A binder for this site has to satisfy two kinds of surface at once. One is an exposed strand edge, whose backbone groups need hydrogen-bonding partners and whose neighbors include positively charged arginine and lysine side chains. The other is a broad nonpolar surface of phenylalanine, leucine, isoleucine and valine, interrupted by a few polar and acidic residues. The target is DNA-binding protein HU from Candidatus Omnitrophota, a member of a family of small bacterial proteins that bind DNA. Every structure and every ranking described here was computed, and none was checked by a binding experiment.

Target sequence: MNKAEFIGSIVKIGKYGTKAEATKAYESVISAFTDRLSRGTAKQRVVRLPELGTFQMKTRKARKGRNPQTGKTIKIASKKVVTFRSGKNLLTSL

Starting binder sequence: GEEFEFPASREQMLMVLLALGAVKMKKKLSKEQKKDVIKEYKDFVKKNPGSGASKVAERAIKALQ

In silico complex, binder last:
């Protein structure tokens, strides 16, 4: 599902009067979500949605590893990841 | 709960949110809506093998079937 198709679903389910209203709501939610995960200290980069679970932005630090096939030292670059812990039984109570 | 890890990108985060929302609302989704979202989630999994977001999508596919 691309953005346009998702906004179409929001219009139908939410009974919005226009696609513009549904688009604004979509953009606001996505922007607020990504902004909170992108700013502040590590403790502040957390979004808790009780209905769904908890999202946290983390940075995996750059480090040196070893290529197990060649034995050579390799550089593993720093990487930003999001961890998600599912809410109580959301994905396991099926 | 179970923990998943995925790249910090708008697309990966969007897929996770859509999949969780669909599971939360499964009793309110029509057969056609379920079919559409399952197809899209399968396409995402194919394009993003091994991602934690794909694992969430796979669990959503199972729940919607």
């Amino acid at each position: 599902m691309n953005k346009a198709e998702f906004i179409g679903s929001i219009v139908k389910i939410g009974k919005y009067g226009t696609k513009a209203e549904a688009t604004k709501a979509y953009e606001s939610v996505i922007s607020a979500f990504t902004d909170r995960l992108s700013r502040g200290t590590a403790k502040q980069r957390v979004v808790r949605l009780p209905e769904l679970g908890t999202f946290q932005m983390k940075t995996r630090k750059a480090r040196k590893g070893r290529n197990p096939q060649t034995g050579k030292t390799i550089k593993i670059a720093s990487k930003k990841v999001v961890t998600f812990r599912s809410g109580k039984n959301l994905l396991t109570s099926l | 709960g179970e923990e998943f890890e995925f790249p910090a990108s708008r697309e990966q985060m969007l897929m996770v949110l859509l999949a969780l929302g669909a599971v939360k609302m499964k009793k309110k989704l029509s057969k056609e809506q379920k079919k559409d979202v399952i197809k899209e989630y399968k396409d995402f999994v194919k394009k993003n093998p091994g991602s934690g977001a794909s694992k969430v999508a796979e669990r959503a596919i199972k729940a919607l079937q």

The starting design, a 65-residue minibinder, met the strand edge with a strand of its own. Backbone hydrogen bonds paired the binder's Glu2, Phe4, Phe6 and Ala8 with the target's Ser86, Phe84, Val82 and Lys80. Two acids on that strand formed salt bridges, Glu3 with the target's Arg85 and Glu5 with its Arg60. The binder's first helix covered nonpolar surface: Leu17 lay against Phe33 and Phe55, and Leu20 against Leu52, Phe84, Leu90 and Leu91. The second and third helices added contacts at the edges.

The first round tested R59K, on the third helix. It ranked about the same as the starting design, which therefore stayed the best design so far. The Arg59 side chain had hydrogen-bonded to the backbone of the target's Leu91; Lys59 only rested against that leucine. Small contacts appeared elsewhere, including a hydrogen bond from the binder's Gly1 backbone to Arg85. The mutation kept the positive charge, which may be why so little changed.

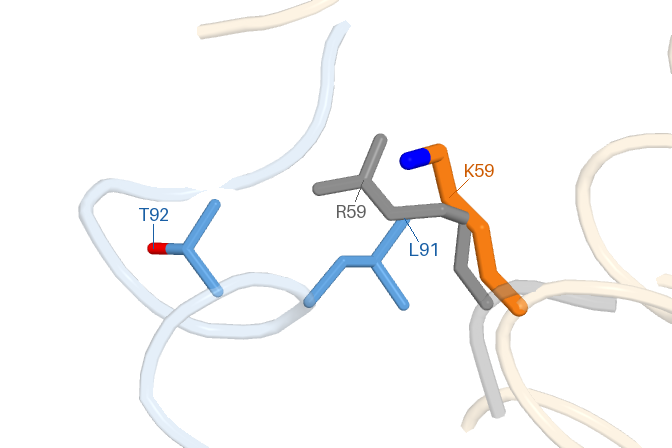
Close-up of R59K with the target's Leu91 and Thr92; the old side chain is gray, the new one orange and the target's residues blue. In every panel, a dashed line is a polar contact in that particular model; the text goes by what most predictions agree on, which may be fewer bonds.

Next came P7F, in the binder's strand between Phe6 and Ala8. It ranked worse and was dropped. Pro7 had made only slight contact with the target's Lys80 and Val81, and Phe7 could not be placed with confidence. A large aromatic ring probably had no good nonpolar site to fill here.

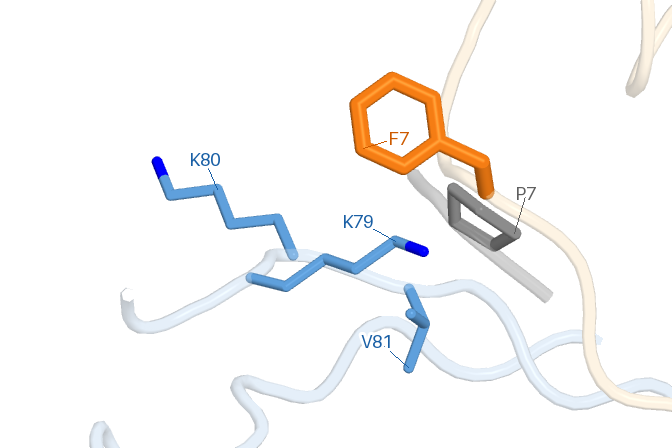
Close-up of P7F with the target's Lys79, Lys80 and Val81.

Three mutations were then made together: L14I and K24Y on the first helix, and V37F on the second. The trio ranked better, a predicted gain, and became the best design so far. Residue 14 moved its contact from the target's Tyr26 to Ile30. Lys24 had lain along Glu51, while Tyr24 touched both Glu51 and Leu52. Val37 had made only slight contact with Met1, whereas Phe37 covered Met1 and the target's Glu5. The larger aromatic side chains at 24 and 37 may have buried more nonpolar surface, but the round did not show which mutation mattered.

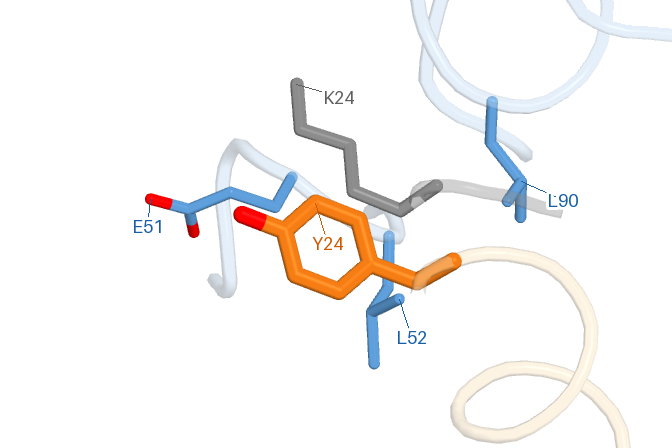
Close-up of K24Y with the target's Glu51, Leu52 and Leu90.

G21M, on the first helix, was tried on that new background. It ranked better and was carried forward. Gly21 has no side chain and had only grazed Leu52; Met21 reached both Leu52 and the target's Phe6. Because this mutation was made alone, the predicted gain belongs to it, and a flexible, nonpolar side chain filling space beside two nonpolar residues is a plausible reason.

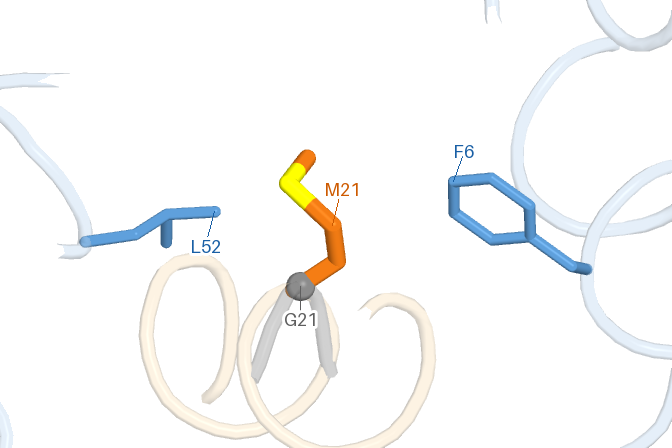
Close-up of G21M with the target's Phe6 and Leu52.

The following round changed a neighboring nonpolar position on the same helix, L18F. It ranked worse, so Leu18 was kept. The leucine had touched the target's Met1, Phe6 and Tyr26; the phenylalanine kept all three and added Ile30, while the binder's Phe37 lost its contact with Glu5. More contacts did not mean a better rank, and the bulkier ring may simply have fitted less well.

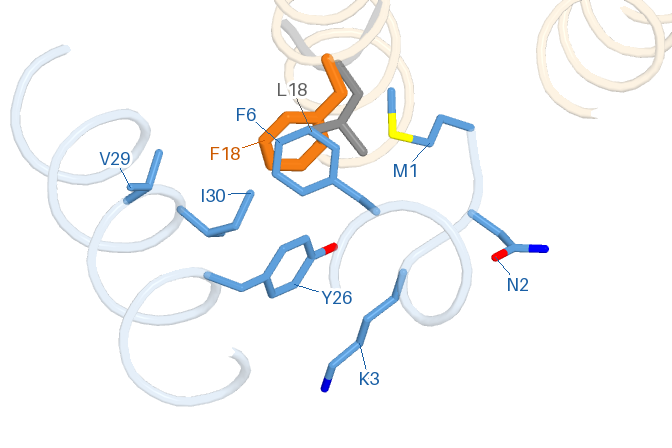
Close-up of L18F with the target's Met1, Asn2, Lys3, Phe6, Tyr26, Val29 and Ile30.

Position 18 was tested again with L18Y, this time alongside G1T at the binder's first residue. The pair ranked worse, and the best design so far did not change. Tyr18 gained a hydrogen bond to the target's Tyr26 and touched Asn2 and Lys3, but gave up Phe6. Thr1 lost the backbone hydrogen bond that Gly1 had made to Arg85, and the binder's Glu40 lost contacts with Met1 and Asn2. The two effects cannot be separated, though Tyr18, like Phe18, was bulkier than leucine.

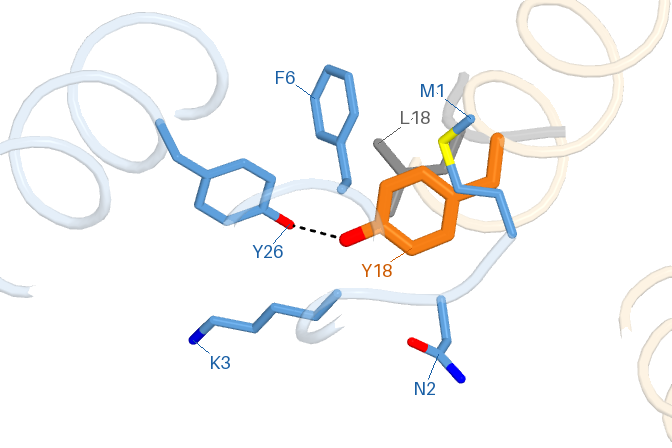
Close-up of L18Y with the target's Met1, Asn2, Lys3, Phe6 and Tyr26.

I14E and V16I, both on the first helix, were made together. They ranked far worse and were discarded. Ile14 had rested on the target's Ile30; Glu14 still touched it and also hydrogen-bonded to Tyr26. Ile16 made firmer contact with Phe55 than Val16 had. A likely cost is the placing of a negative charge against nonpolar Ile30, but V16I was not tested alone.

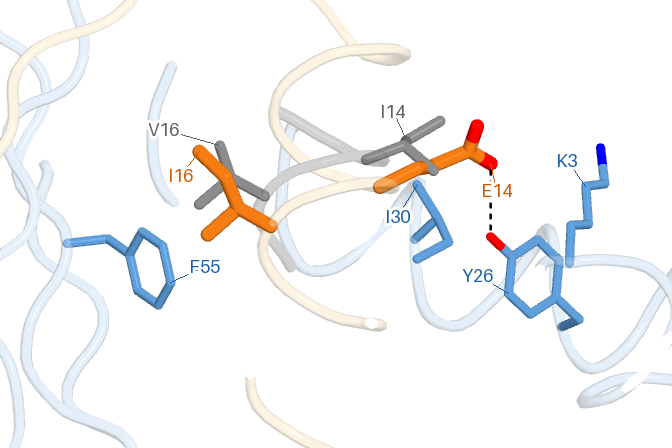
Close-up of I14E and V16I with the target's Lys3, Tyr26, Ile30 and Phe55.

Attention turned to the loop that follows the binder's strand, with A8L. It ranked far worse, a large predicted loss, and Ala8 remained. The alanine had sat against Met57, Lys80 and Val81 while its backbone paired with that of Lys80. Leu8 lost this pairing and lay instead against Thr34, Ser38, Met57 and Val82. The longer side chain probably could not fit without disturbing the end of the strand pairing.

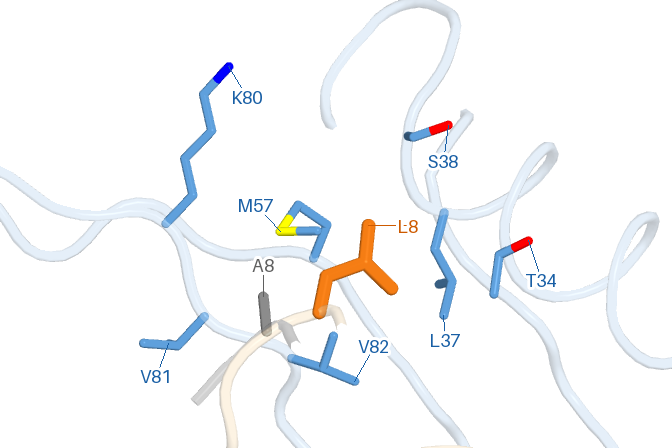
Close-up of A8L with the target's Thr34, Leu37, Ser38, Met57, Lys80, Val81 and Val82.

The same position received a histidine in A8H, combined with Y41M on the second helix. The pair ranked far worse, leaving the best design so far in place. His8 kept the backbone pairing with Lys80, so loss of that bond cannot be the explanation here. Tyr41, however, had touched Met1 and hydrogen-bonded to its backbone through its side chain, and Met41 made no consistent contact. Either the bulk at 8 or the lost polar group at 41 could have contributed.

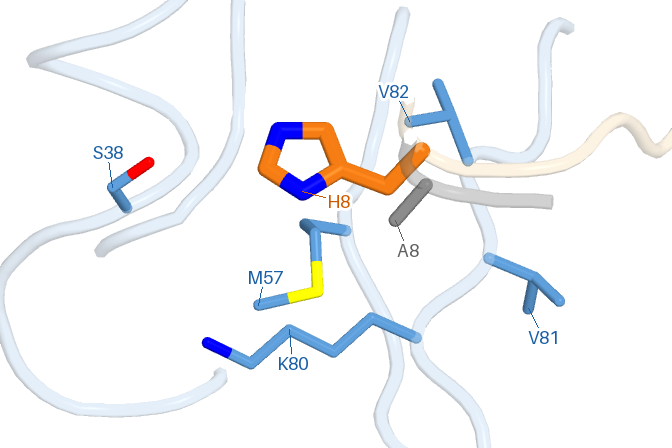
Close-up of A8H with the target's Ser38, Met57, Lys80, Val81 and Val82.

Three first-helix mutations followed as a set: R10K, L17E and Y24F. The set ranked far worse and was rejected. Before it, Arg10 had only skimmed Ile30 and Thr34, Leu17 had covered Phe33, and Tyr24 had touched Glu51 and Leu52. None of the three replacements could be placed confidently, so their contacts explain little. Putting a charged glutamate where leucine had faced a phenylalanine is the most suspect change, though the round did not isolate it.

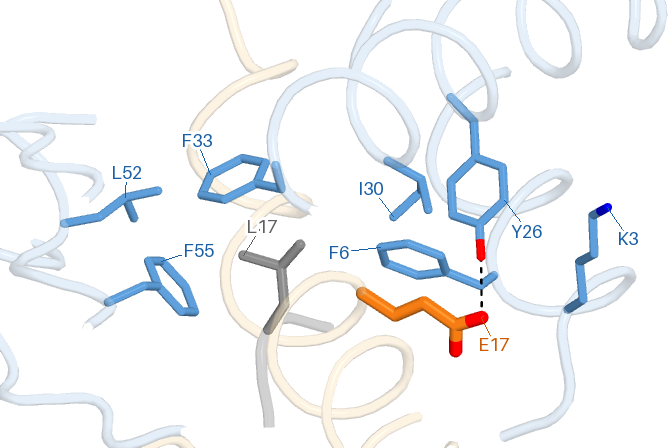
Close-up of L17E with the target's Lys3, Phe6, Tyr26, Ile30, Phe33, Leu52 and Phe55.

A milder replacement at that position, L17V, was then made by itself. It too ranked far worse, and Leu17 stayed. Val17 still met Phe33 and even gained Phe55, while the binder's Leu20 lost Leu52 and Glu40 lost its hydrogen bond to the backbone of Asn2. Valine is nonpolar but smaller, so the site may need leucine's size; the contacts alone do not account for so large a loss.

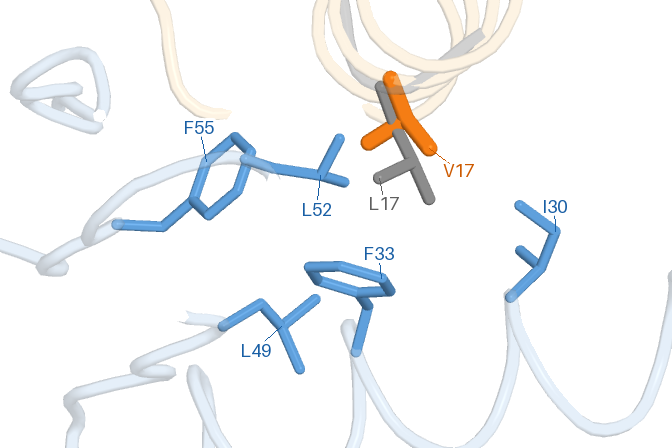
Close-up of L17V with the target's Ile30, Phe33, Leu49, Leu52 and Phe55.

The charged residues were tested by E3Q and E5R on the strand, together with R59A on the third helix. The combination ranked worse and was not kept. Gln3 replaced the salt bridge to Arg85 with a hydrogen bond. Arg5 lost the salt bridge to Arg60 and the contact with Val81, keeping only Thr83. Ala59 lost the hydrogen bond to the backbone of Leu91. Placing an arginine near the target's own arginine probably brought repulsion, but the three effects remain mixed.

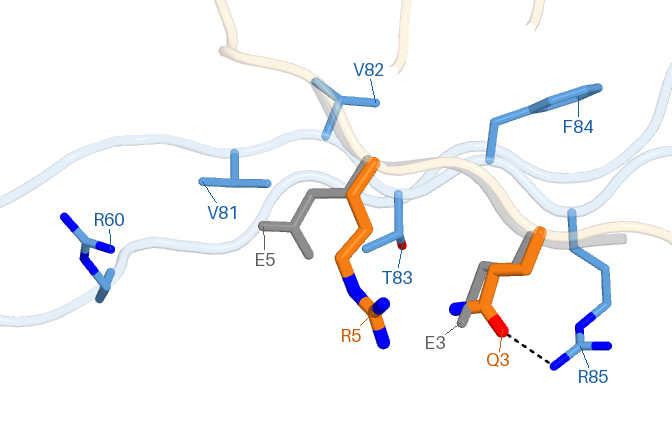
Close-up of E5R and E3Q with the target's Arg60, Val81, Val82, Thr83, Phe84 and Arg85.

F6Y, on the strand, was paired with R59K, the mutation seen in the first round. Together they ranked better and became the best design so far. Tyr6 kept both the backbone pairing and the side-chain contact that Phe6 had made with Val82. Lys59 again rested on Leu91 without the arginine's hydrogen bond. R59K had been neutral on the starting design, which points toward F6Y, yet the listed contacts do not explain the predicted gain.

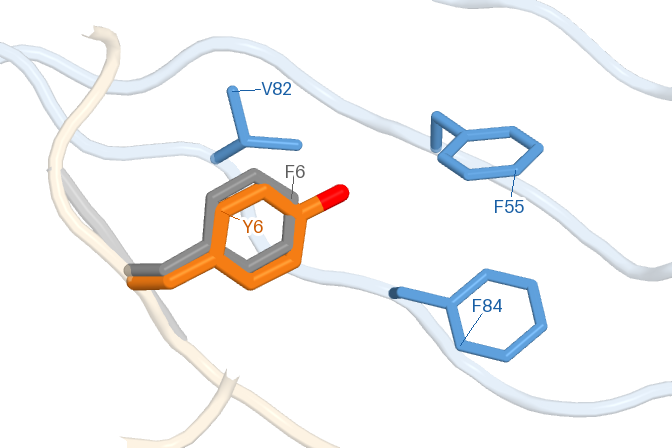
Close-up of F6Y with the target's Phe55, Val82 and Phe84.

A8V returned to the loop position with a smaller side chain than the leucine or histidine. It ranked far worse, and Ala8 was retained. Val8 could not be placed with confidence, so the fate of the pairing with Lys80 is unclear. Even this modest increase in size appears to have been poorly tolerated.

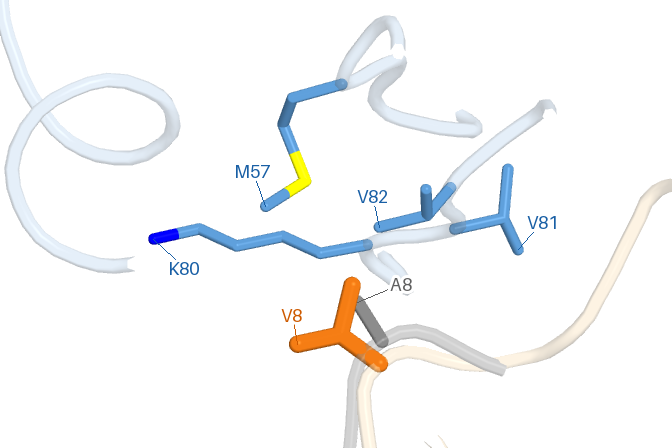
Close-up of A8V with the target's Met57, Lys80, Val81 and Val82.

I14V and V23N were made together on the first helix. They ranked far worse and went no further. Ile14 had touched Ile30, and Val23 had touched Leu90; neither replacement had a confident position. Polar asparagine is a poor match for a leucine, and valine offers less surface than isoleucine, but the loss cannot be divided between them.

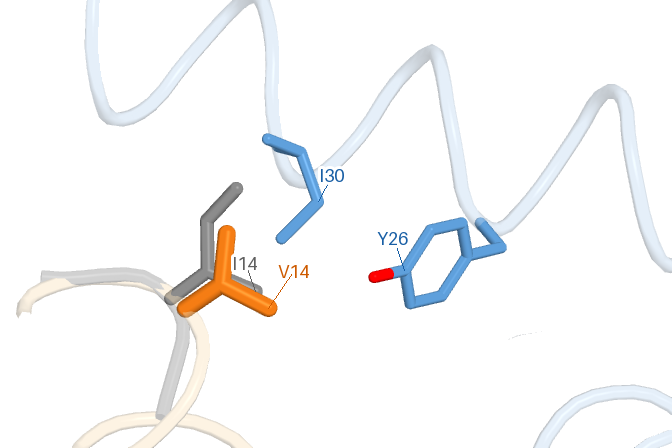
Close-up of I14V with the target's Tyr26 and Ile30.

Another combination brought A8V back with L20F on the first helix and D36G on the second. It ranked far worse, and the best design so far was unchanged. The whole binder shifted: Tyr6 now paired with Phe84 and Val8 with Val82, while the pairings of Glu2 and Phe4 were lost. Phe20 kept Leu52 but gave up Phe55, Phe84, Leu90 and Leu91. Gly36 removed an acid lying close to the target's Glu5, with no visible rescue. With so much displaced, no single mutation can be blamed.

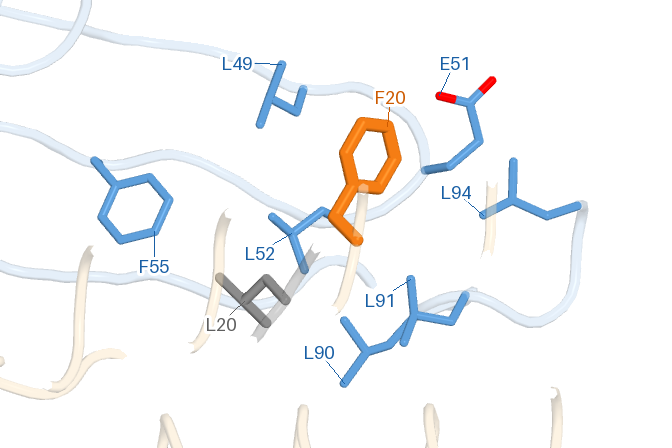
Close-up of L20F with the target's Leu49, Glu51, Leu52, Phe55, Leu90, Leu91 and Leu94.

F37A tested the second-helix aromatic on its own. It ranked worse, and Phe37 was kept. The phenylalanine had covered the target's Glu5 and Phe6, while Ala37 reached only Met1. Contacts from the binder's Leu18 to Tyr26, Met25 to Ile13 and Gln33 to Ser9 also disappeared. The likely cause is lost nonpolar surface.

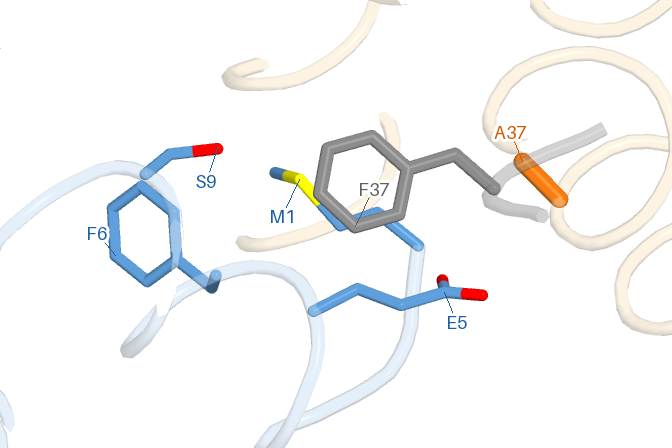
Close-up of F37A with the target's Met1, Glu5, Phe6 and Ser9.

That was the last round. The overall best was the design carrying F6Y, L14I, G21M, K24Y, V37F and R59K, which ranked far better than the starting design.

Final binder sequence: GEEFEYPASREQMIMVLLALMAVYMKKKLSKEQKKDFIKEYKDFVKKNPGSGASKVAEKAIKALQ

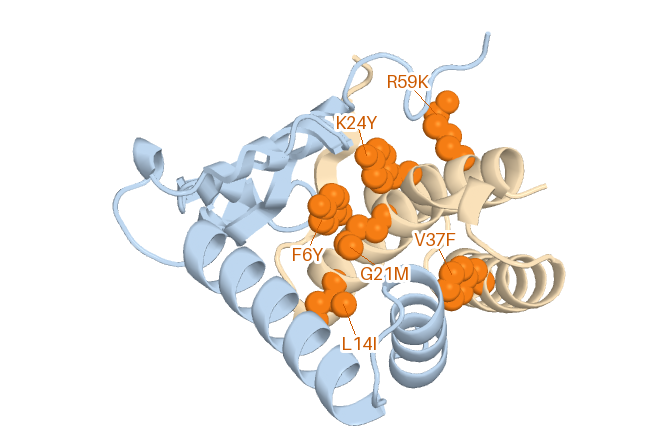
The whole final complex, with the target pale blue, the binder pale orange and the side chains that differ from the start shown as orange spheres.

For this target, the predictions favor a binder strand that pairs with the stretch from Lys80 to Ser86 and ends in a small residue: at position 8, alanine outranked leucine and valine when each was tried alone. They also favor acids at 3 and 5, facing Arg85 and Arg60, though those were changed only together and alongside residue 59. Tyrosine suits position 6, with the caution that it arrived with R59K.

On the first helix, leucine is favored at 17 and 18, where a smaller valine and a bulkier phenylalanine respectively ranked lower. Methionine at 21 is well supported. Isoleucine at 14, valine at 23, leucine at 20 and tyrosine at 24 fit the nonpolar surroundings, but the evidence for each comes from combined mutations. On the second helix, a large aromatic at 37 is favored over alanine. What to avoid is bulk at 8, a large aromatic at 7 and, more tentatively, acidic side chains at 14 and 17 or a positive charge at 5.